# Antibody Fv mutants against a Caldivirga ArnR1-like winged helix-turn-helix domain-containing protein

Target sequence: MVRRRSRVEIIMEILEYLSEGCSKPTKMSMALNLAYDRLDQMLQQLRGNGLVTYDGDSFCITHKGLELLREYQRFRRLAKSLGIDL

Starting Fv, numbered sequentially along each chain: VH: EVQLVQSGAEVKKPGASVKVSCKASGYTFTSYYMHWVRQAPGQGLEWIGYIDPEDGATTYRRKFQGRVTMTADTSTSTVYMELSSLRSEDTAVYYCARKEPSSTWLDYWGQGTLVTVSS VL: DVQVTQSPSSLSASVGDRVTITCRSSQSLSDSNGKDYLSWYLHKPGKAPQLLIYEASNRASGVPDRFSGSGSGTDFTLTISSLQPEDFATYYCQQNLTYIYTFGQGTKVEIK

Predicted starting complex, target first:
Amino acid sequence: MVRRRSRVEIIMEILEYLSEGCSKPTKMSMALNLAYDRLDQMLQQLRGNGLVTYDGDSFCITHKGLELLREYQRFRRLAKSLGIDL
Amino acid sequence: EVQLVQSGAEVKKPGASVKVSCKASGYTFTSYYMHWVRQAPGQGLEWIGYIDPEDGATTYRRKFQGRVTMTADTSTSTVYMELSSLRSEDTAVYYCARKEPSSTWLDYWGQGTLVTVSS
Amino acid sequence: DVQVTQSPSSLSASVGDRVTITCRSSQSLSDSNGKDYLSWYLHKPGKAPQLLIYEASNRASGVPDRFSGSGSGTDFTLTISSLQPEDFATYYCQQNLTYIYTFGQGTKVEIK
């Protein structure tokens, strides 16, 4: 059975990818193994929440988006140290 | 008084590595992120990445991934940036700069470290 | 990446002159709350860069009130109301809307 990524996992993969540089949706679709339409829906939601910006060409992570990613990473490390597998 | 004091200028050959230090004083070292920014001769400022000294977490700009390593030593309040596989285009002045986690600007900078890469 | 472009690249002025420097961004630097993510720095050779203005218009601690920032969205201005001899430097704008920081190419201010 192929394990599906949760919506939260995919969001954090998008944010992590963008934390290293701005990117076009087509490159992100390939890099993250996401159908373009699904990726676009998630990007528009992230943009609407102020977690990413779009300049007509590329998406970039905001400071709010990076801080959400950092909190997620801290949570996962704490859970792992306590023996909780996420 | 917040101060960031960087190590002295370095001359390196292509293919070598360089490790620049940034010693912080006048504030709680682990409460602020440390960023690195460089400026090549005749070029603009270029962001490299950052480290959180509290837990050692790092993020590097994609073009530097695999060549840059940032570390923090809380006992000496010092951040290090190591850049490997040096090329002539890595010749630049390298700055450390502090950021409060809740802010978006770099409030205090080091004096800069000139790294010259020449054959 | 978000591009920011300064104008002019250099200028000459006399002590006491009013100096303006502009910065234009490739995209709006405003968030939904109207906050503008644009900073200004002063840099002299061999010295640490110094933060002058954050969030487009707020002076950093210890910065003289002759320095002011204005503008919103894509167009921003740094103004020095009465140029002093110590203001001979290169000035940079920086967008910090995105975590991938980008900087203007700089404006060198020379005393005439």

All structures and outcomes here are computed predictions, untested by experiment.

## Heavy-chain loops and the end of CDR-L3

Given heavy-chain A57→F + light-chain I100→P, the Fv will likely bind the target better. Heavy-chain A57 only grazes target R70, whereas the phenyl ring lies against R70 and Q73. Light-chain P100 trades isoleucine's contact with target G21 for a lighter touch on G21 and C22. Added burial or a stiffer loop could explain the gain, and both mutations are kept.

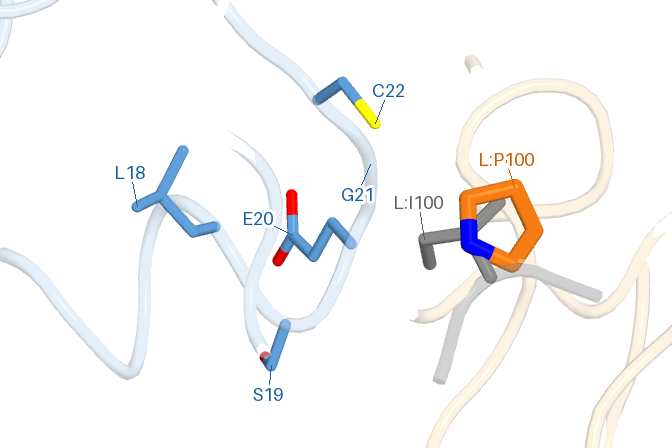
Light-chain I100→P near target G21 and C22, with the old side chain gray, the new one orange and the target blue. These views use one predicted model apiece and draw its polar contacts as dashes; only those that persist from model to model count as bonds in the text.

Introduced into the best design so far, heavy-chain T104→N compromises predicted affinity and is dropped. Both CDR-H3 side chains rest on target H63, so the contacts do not explain the loss; threonine's methyl group may suit the ring better than an amide.

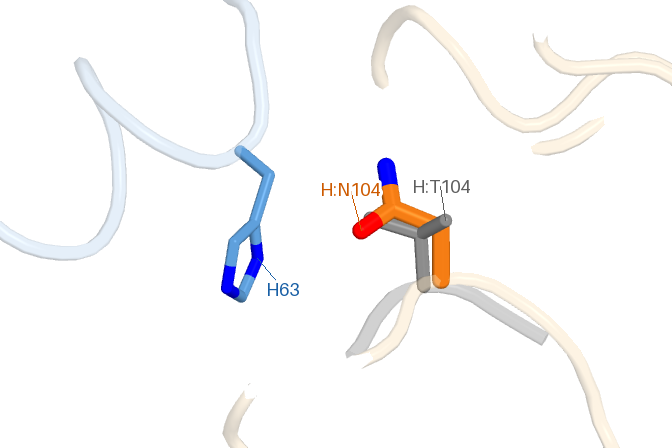
Heavy-chain T104→N beside target H63.

If heavy-chain F57→A + P101→K goes ahead, the best design so far is expected to be roughly matched as a binder. The ring's contacts go, and K101 gives up a backbone hydrogen bond to target H63 while approaching the like-charged R74. Target R70 exchanges salt bridges with heavy-chain D52 and D55 for hydrogen bonds with T58 and T59, perhaps compensating. Neither mutation is kept.

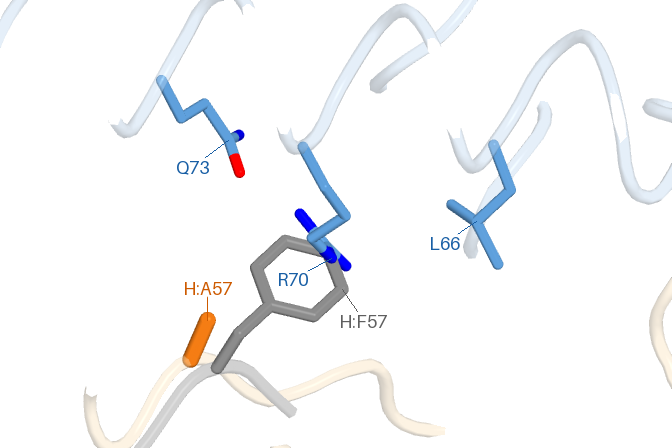
Heavy-chain F57→A near target L66, R70 and Q73.

## CDR-L3 and the surrounding loops

It seems that light-chain L97→Y is favorable to predicted binding. Like leucine, tyrosine contacts target T53 and forms a backbone hydrogen bond with H63, but it also reaches T62. The broader ring probably covers this patch more fully, and it is carried forward.

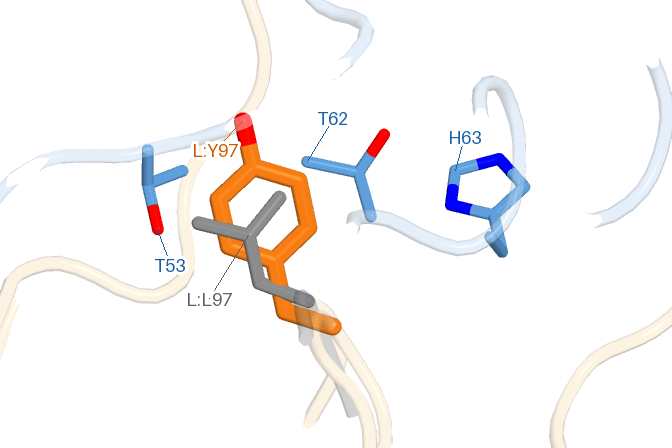
Light-chain L97→Y with target T53, T62 and H63.

Given heavy-chain T104→V + light-chain Y37→Q, the Fv will likely bind about as well as before. Valine preserves the contact with target H63, suggesting that threonine's hydroxyl is dispensable. Light-chain position 37, in CDR-L1, has no lasting target contact with either side chain. The mutant is set aside.

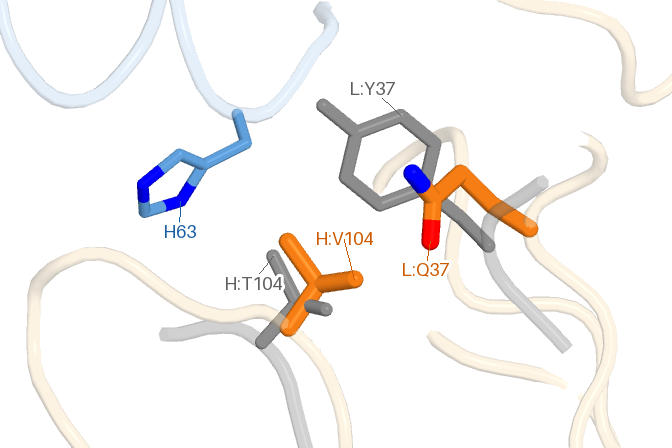
Heavy-chain T104→V + light-chain Y37→Q, with target H63.

Introducing heavy-chain P101→K + light-chain Y37→T roughly conserves predicted affinity. Proline only brushes target E67, lysine again sits near target R74, and light-chain T37 stays out of contact. Heavy-chain D55 shifts a salt bridge from target R77 to R74. Any repulsion appears small or offset, and neither mutation is retained.

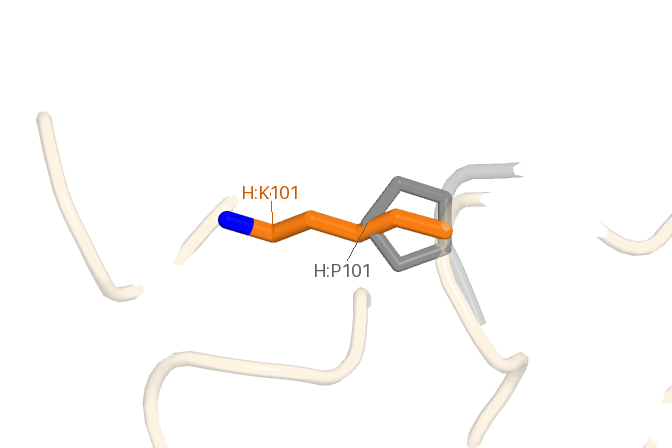
Heavy-chain P101→K, with no target residue near enough to draw.

If heavy-chain Y50→K + light-chain Y97→K goes ahead, the best design so far is predicted to remain much the better binder, so it stands. Light-chain K97 keeps the backbone bond to target H63 but loses T53 and T62. Heavy-chain K50 puts a charge against the nonpolar target L66, on an arginine-rich helix. Either change could be costly.

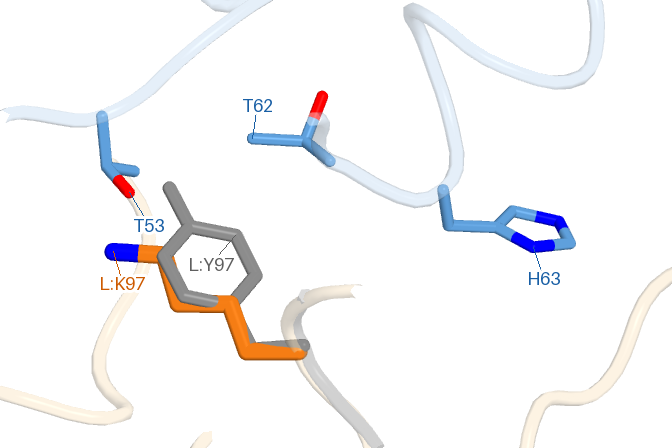
Light-chain Y97→K with target T53, T62 and H63.

Light-chain Y37→R + Y97→W appears unfavorable to modelled binding and is discarded. Tryptophan retains tyrosine's contacts and R37 makes no steady ones, while target R74 swaps a hydrogen bond with heavy-chain Y33 for a salt bridge with D55. The contacts offer no clear cause; indole bulk or added positive charge may be responsible.

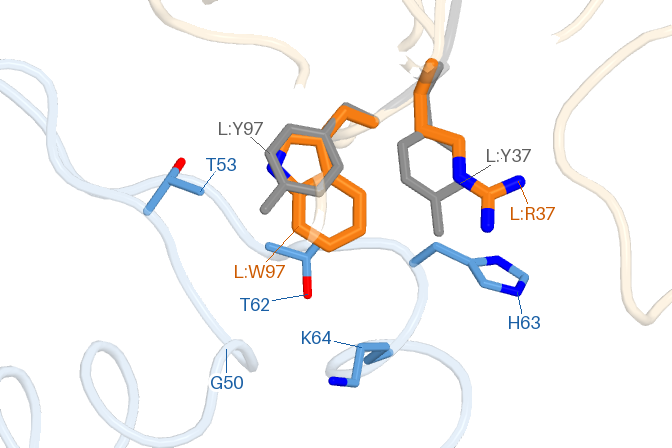
Light-chain Y37→R + Y97→W, with target T53, T62, H63 and K64.

## Around the target's strands and arginine-rich helix

Given heavy-chain F57→L + light-chain Q27→Y, the Fv will likely bind much the same. In CDR-L1, tyrosine replaces a hydrogen bond to target T53 with contact along T53, Y54 and D55. Leucine meets target R77 instead of R70 and Q73, and nearby salt bridges are lost or rearranged. Gains and losses may cancel, and the mutant is not kept.

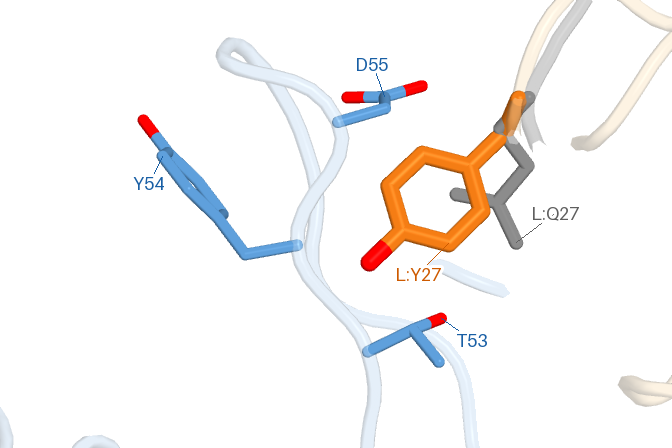
Light-chain Q27→Y beside target T53, Y54 and D55.

Introduced alone, light-chain N96→D leaves computed affinity about unchanged and is not adopted. Neither residue holds a contact with the target in this design, so the new charge presumably has no partner there.

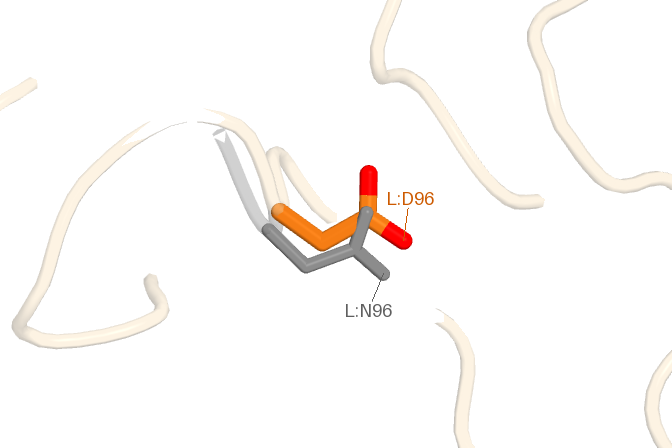
Light-chain N96→D, with no target residue within drawing range.

With heavy-chain Y33→A + F57→I, the best design so far is expected to be about equalled, and it stays. Alanine removes the CDR-H1 hydrogen bond to target R74, and isoleucine only skims R70, Q73 and R74. The thinner contacts do not explain the tie, though a new salt bridge from heavy-chain D55 to target R74 may help.

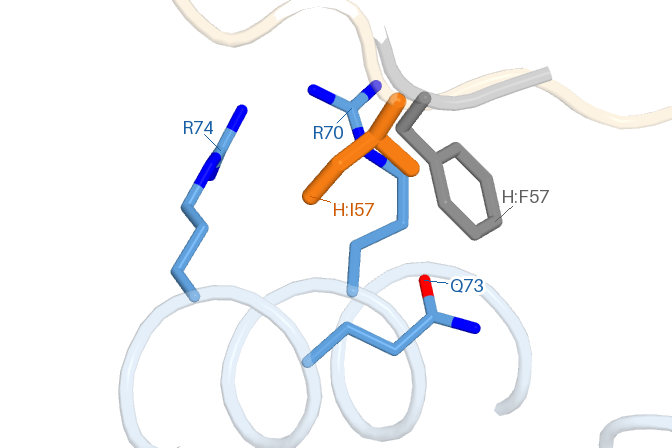
Heavy-chain F57→I near target R70, Q73 and R74.

It seems that heavy-chain T59→I + light-chain T98→V favors predicted binding. Isoleucine keeps the contact with target S19 and extends to L66. Valine, shaped like threonine, fits against the same target T53, C60, I61 and T62. Each removes a hydroxyl that may be costly to bury; their contributions are not separated, and both are carried forward.

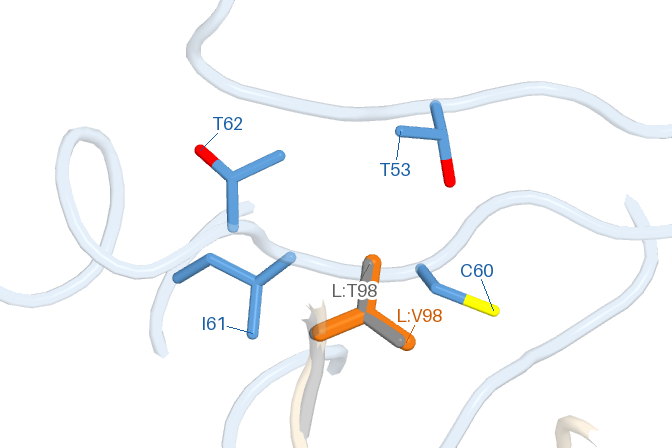
Light-chain T98→V among target T53, C60, I61 and T62.

Given heavy-chain K99→G + light-chain Y97→L, the Fv will likely bind far worse. Leucine makes only glancing contact where tyrosine covers target T53 and T62, undoing an earlier gain. Glycine loses a faint contact with target H63 and may also loosen CDR-H3. Both are rejected.

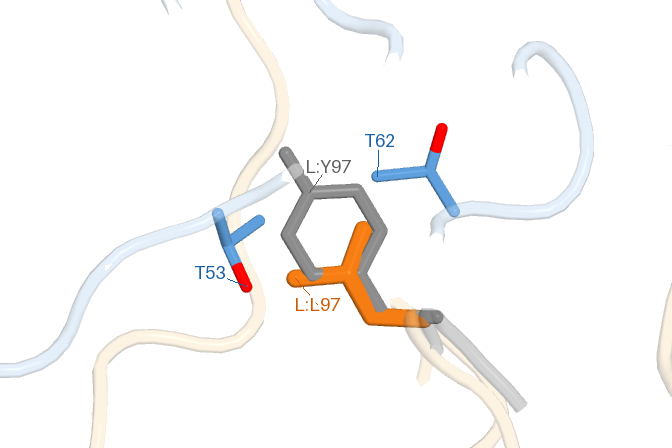
Light-chain Y97→L beside target T53 and T62.

## CDR-H2 and the middle of CDR-L3

Introduced together, heavy-chain Y50→I + D52→S improves predicted affinity. Isoleucine largely withdraws from target L66, and serine replaces salt bridges to target R70 and R74 with a hydrogen bond to R70. Meanwhile, heavy-chain Y33 gains hydrogen bonds to target E67 and R70. The smaller side chains may let their neighbors settle against the helix, and both are kept.

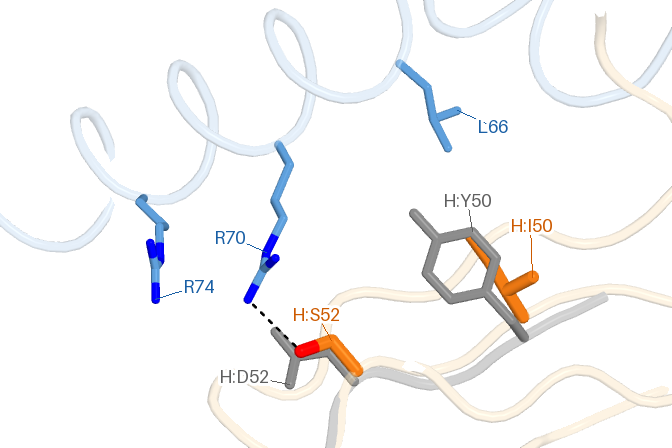
Heavy-chain Y50→I + D52→S with target L66, R70 and R74.

If heavy-chain F57→P + light-chain V98→I goes ahead, the best design so far is predicted to be the better binder by a wide margin. F57 by now spans target L66, L69, R70 and Q73, while proline scarcely reaches R70 and Q73 and may distort CDR-H2. Light-chain I98 loses target I61 and T62, perhaps through crowding. Neither is kept.

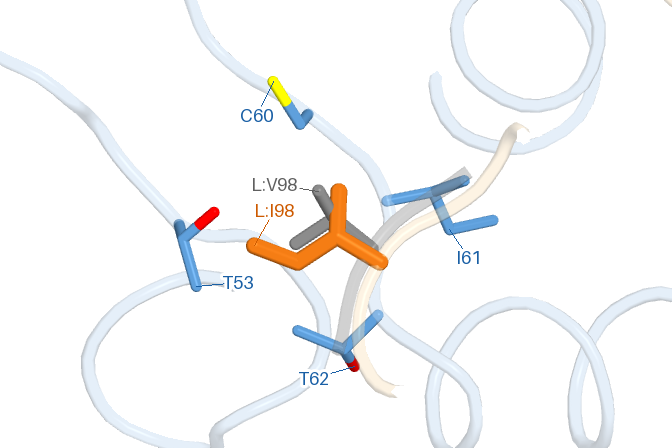
Light-chain V98→I among target T53, C60, I61 and T62.

Heavy-chain E54→W + K99→Y appears unfavorable to computed binding and is dropped. Tryptophan lies against target R70 and R74 but cannot form glutamate's salt bridges, and heavy-chain D55 also loses its bridge to R74. Tyrosine adds a hydrogen bond to target H63 where lysine has no steady contact. The lost charge pairing plausibly outweighs this.

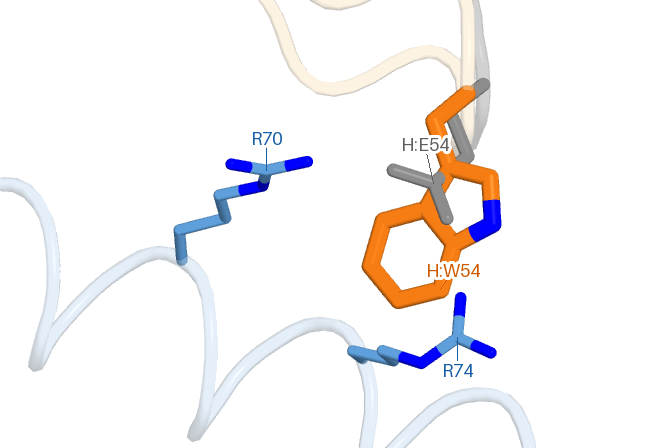
Heavy-chain E54→W beside target R70 and R74.

Given light-chain Y99→W, the Fv will likely bind much worse, so tyrosine stays. Tryptophan preserves the backbone bond to target I61 and contact with I61 and L66, but loses T62 and H63. Since this is the only mutation, the site probably fits a phenol ring much more closely than an indole.

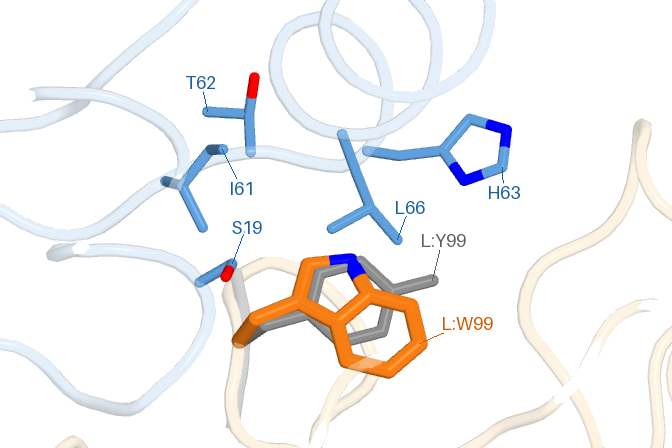
Light-chain Y99→W with target I61, T62, H63 and L66.

Introducing heavy-chain I59→F + P101→T severely compromises predicted affinity, and the mutant is discarded. Phenylalanine meets target S19 and L66 as isoleucine does. Threonine grazes target H63, E67 and R70, where proline grazes only E67. The contacts leave the loss unexplained, though an oversized ring or a more flexible CDR-H3 could contribute.

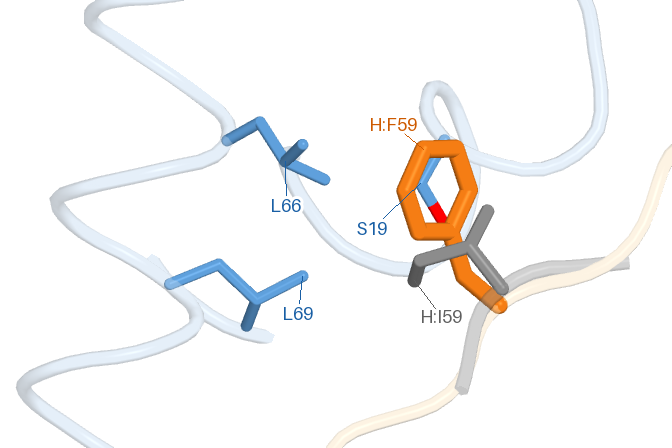
Heavy-chain I59→F near target S19, L66 and L69.

## The whole interface

The best design overall carries heavy-chain Y50→I + D52→S + A57→F + T59→I and light-chain L97→Y + T98→V + I100→P. It is predicted to bind far better than the start, with a confidently modelled interface.

Final Fv: VH: EVQLVQSGAEVKKPGASVKVSCKASGYTFTSYYMHWVRQAPGQGLEWIGIISPEDGFTIYRRKFQGRVTMTADTSTSTVYMELSSLRSEDTAVYYCARKEPSSTWLDYWGQGTLVTVSS VL: DVQVTQSPSSLSASVGDRVTITCRSSQSLSDSNGKDYLSWYLHKPGKAPQLLIYEASNRASGVPDRFSGSGSGTDFTLTISSLQPEDFATYYCQQNYVYPYTFGQGTKVEIK

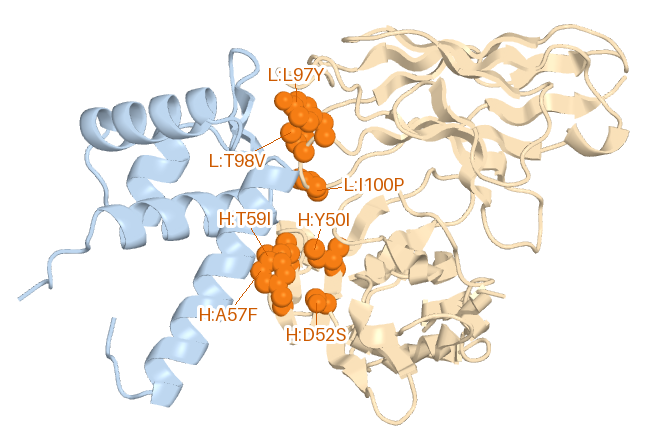
The final complex, with the target pale blue, the Fv pale orange and the mutated side chains as orange spheres.

The predictions favor a CDR-L3 that bonds backbone to backbone with target I61 and H63 and covers the surface from T53 to L66. Tyrosines at light-chain 97 and 99 have the clearest support, each from a single mutation. Compact V98 and P100 come with paired gains.

Along the target helix, they favor nonpolar heavy-chain F57 and I59 near target L66, though position 57 tolerates several replacements in earlier designs. Acidic heavy-chain E54 and D55 pair with the target's arginines, yet the combination of I50 and neutral S52 is preferred beside them, with Y33 bonding to target E67 and R70. Heavy-chain R62, never varied, holds the target around E20, and threonine or valine at heavy-chain 104 suits target H63.

The predictions argue against tryptophan at light-chain 99 and asparagine at heavy-chain 104. Paired mutants suggest, less firmly, avoiding lysine at heavy-chain 50 or light-chain 97, extra bulk at heavy-chain 59 or light-chain 97 and 98, proline at heavy-chain 57, glycine at heavy-chain 99, and loss of the acid at heavy-chain 54.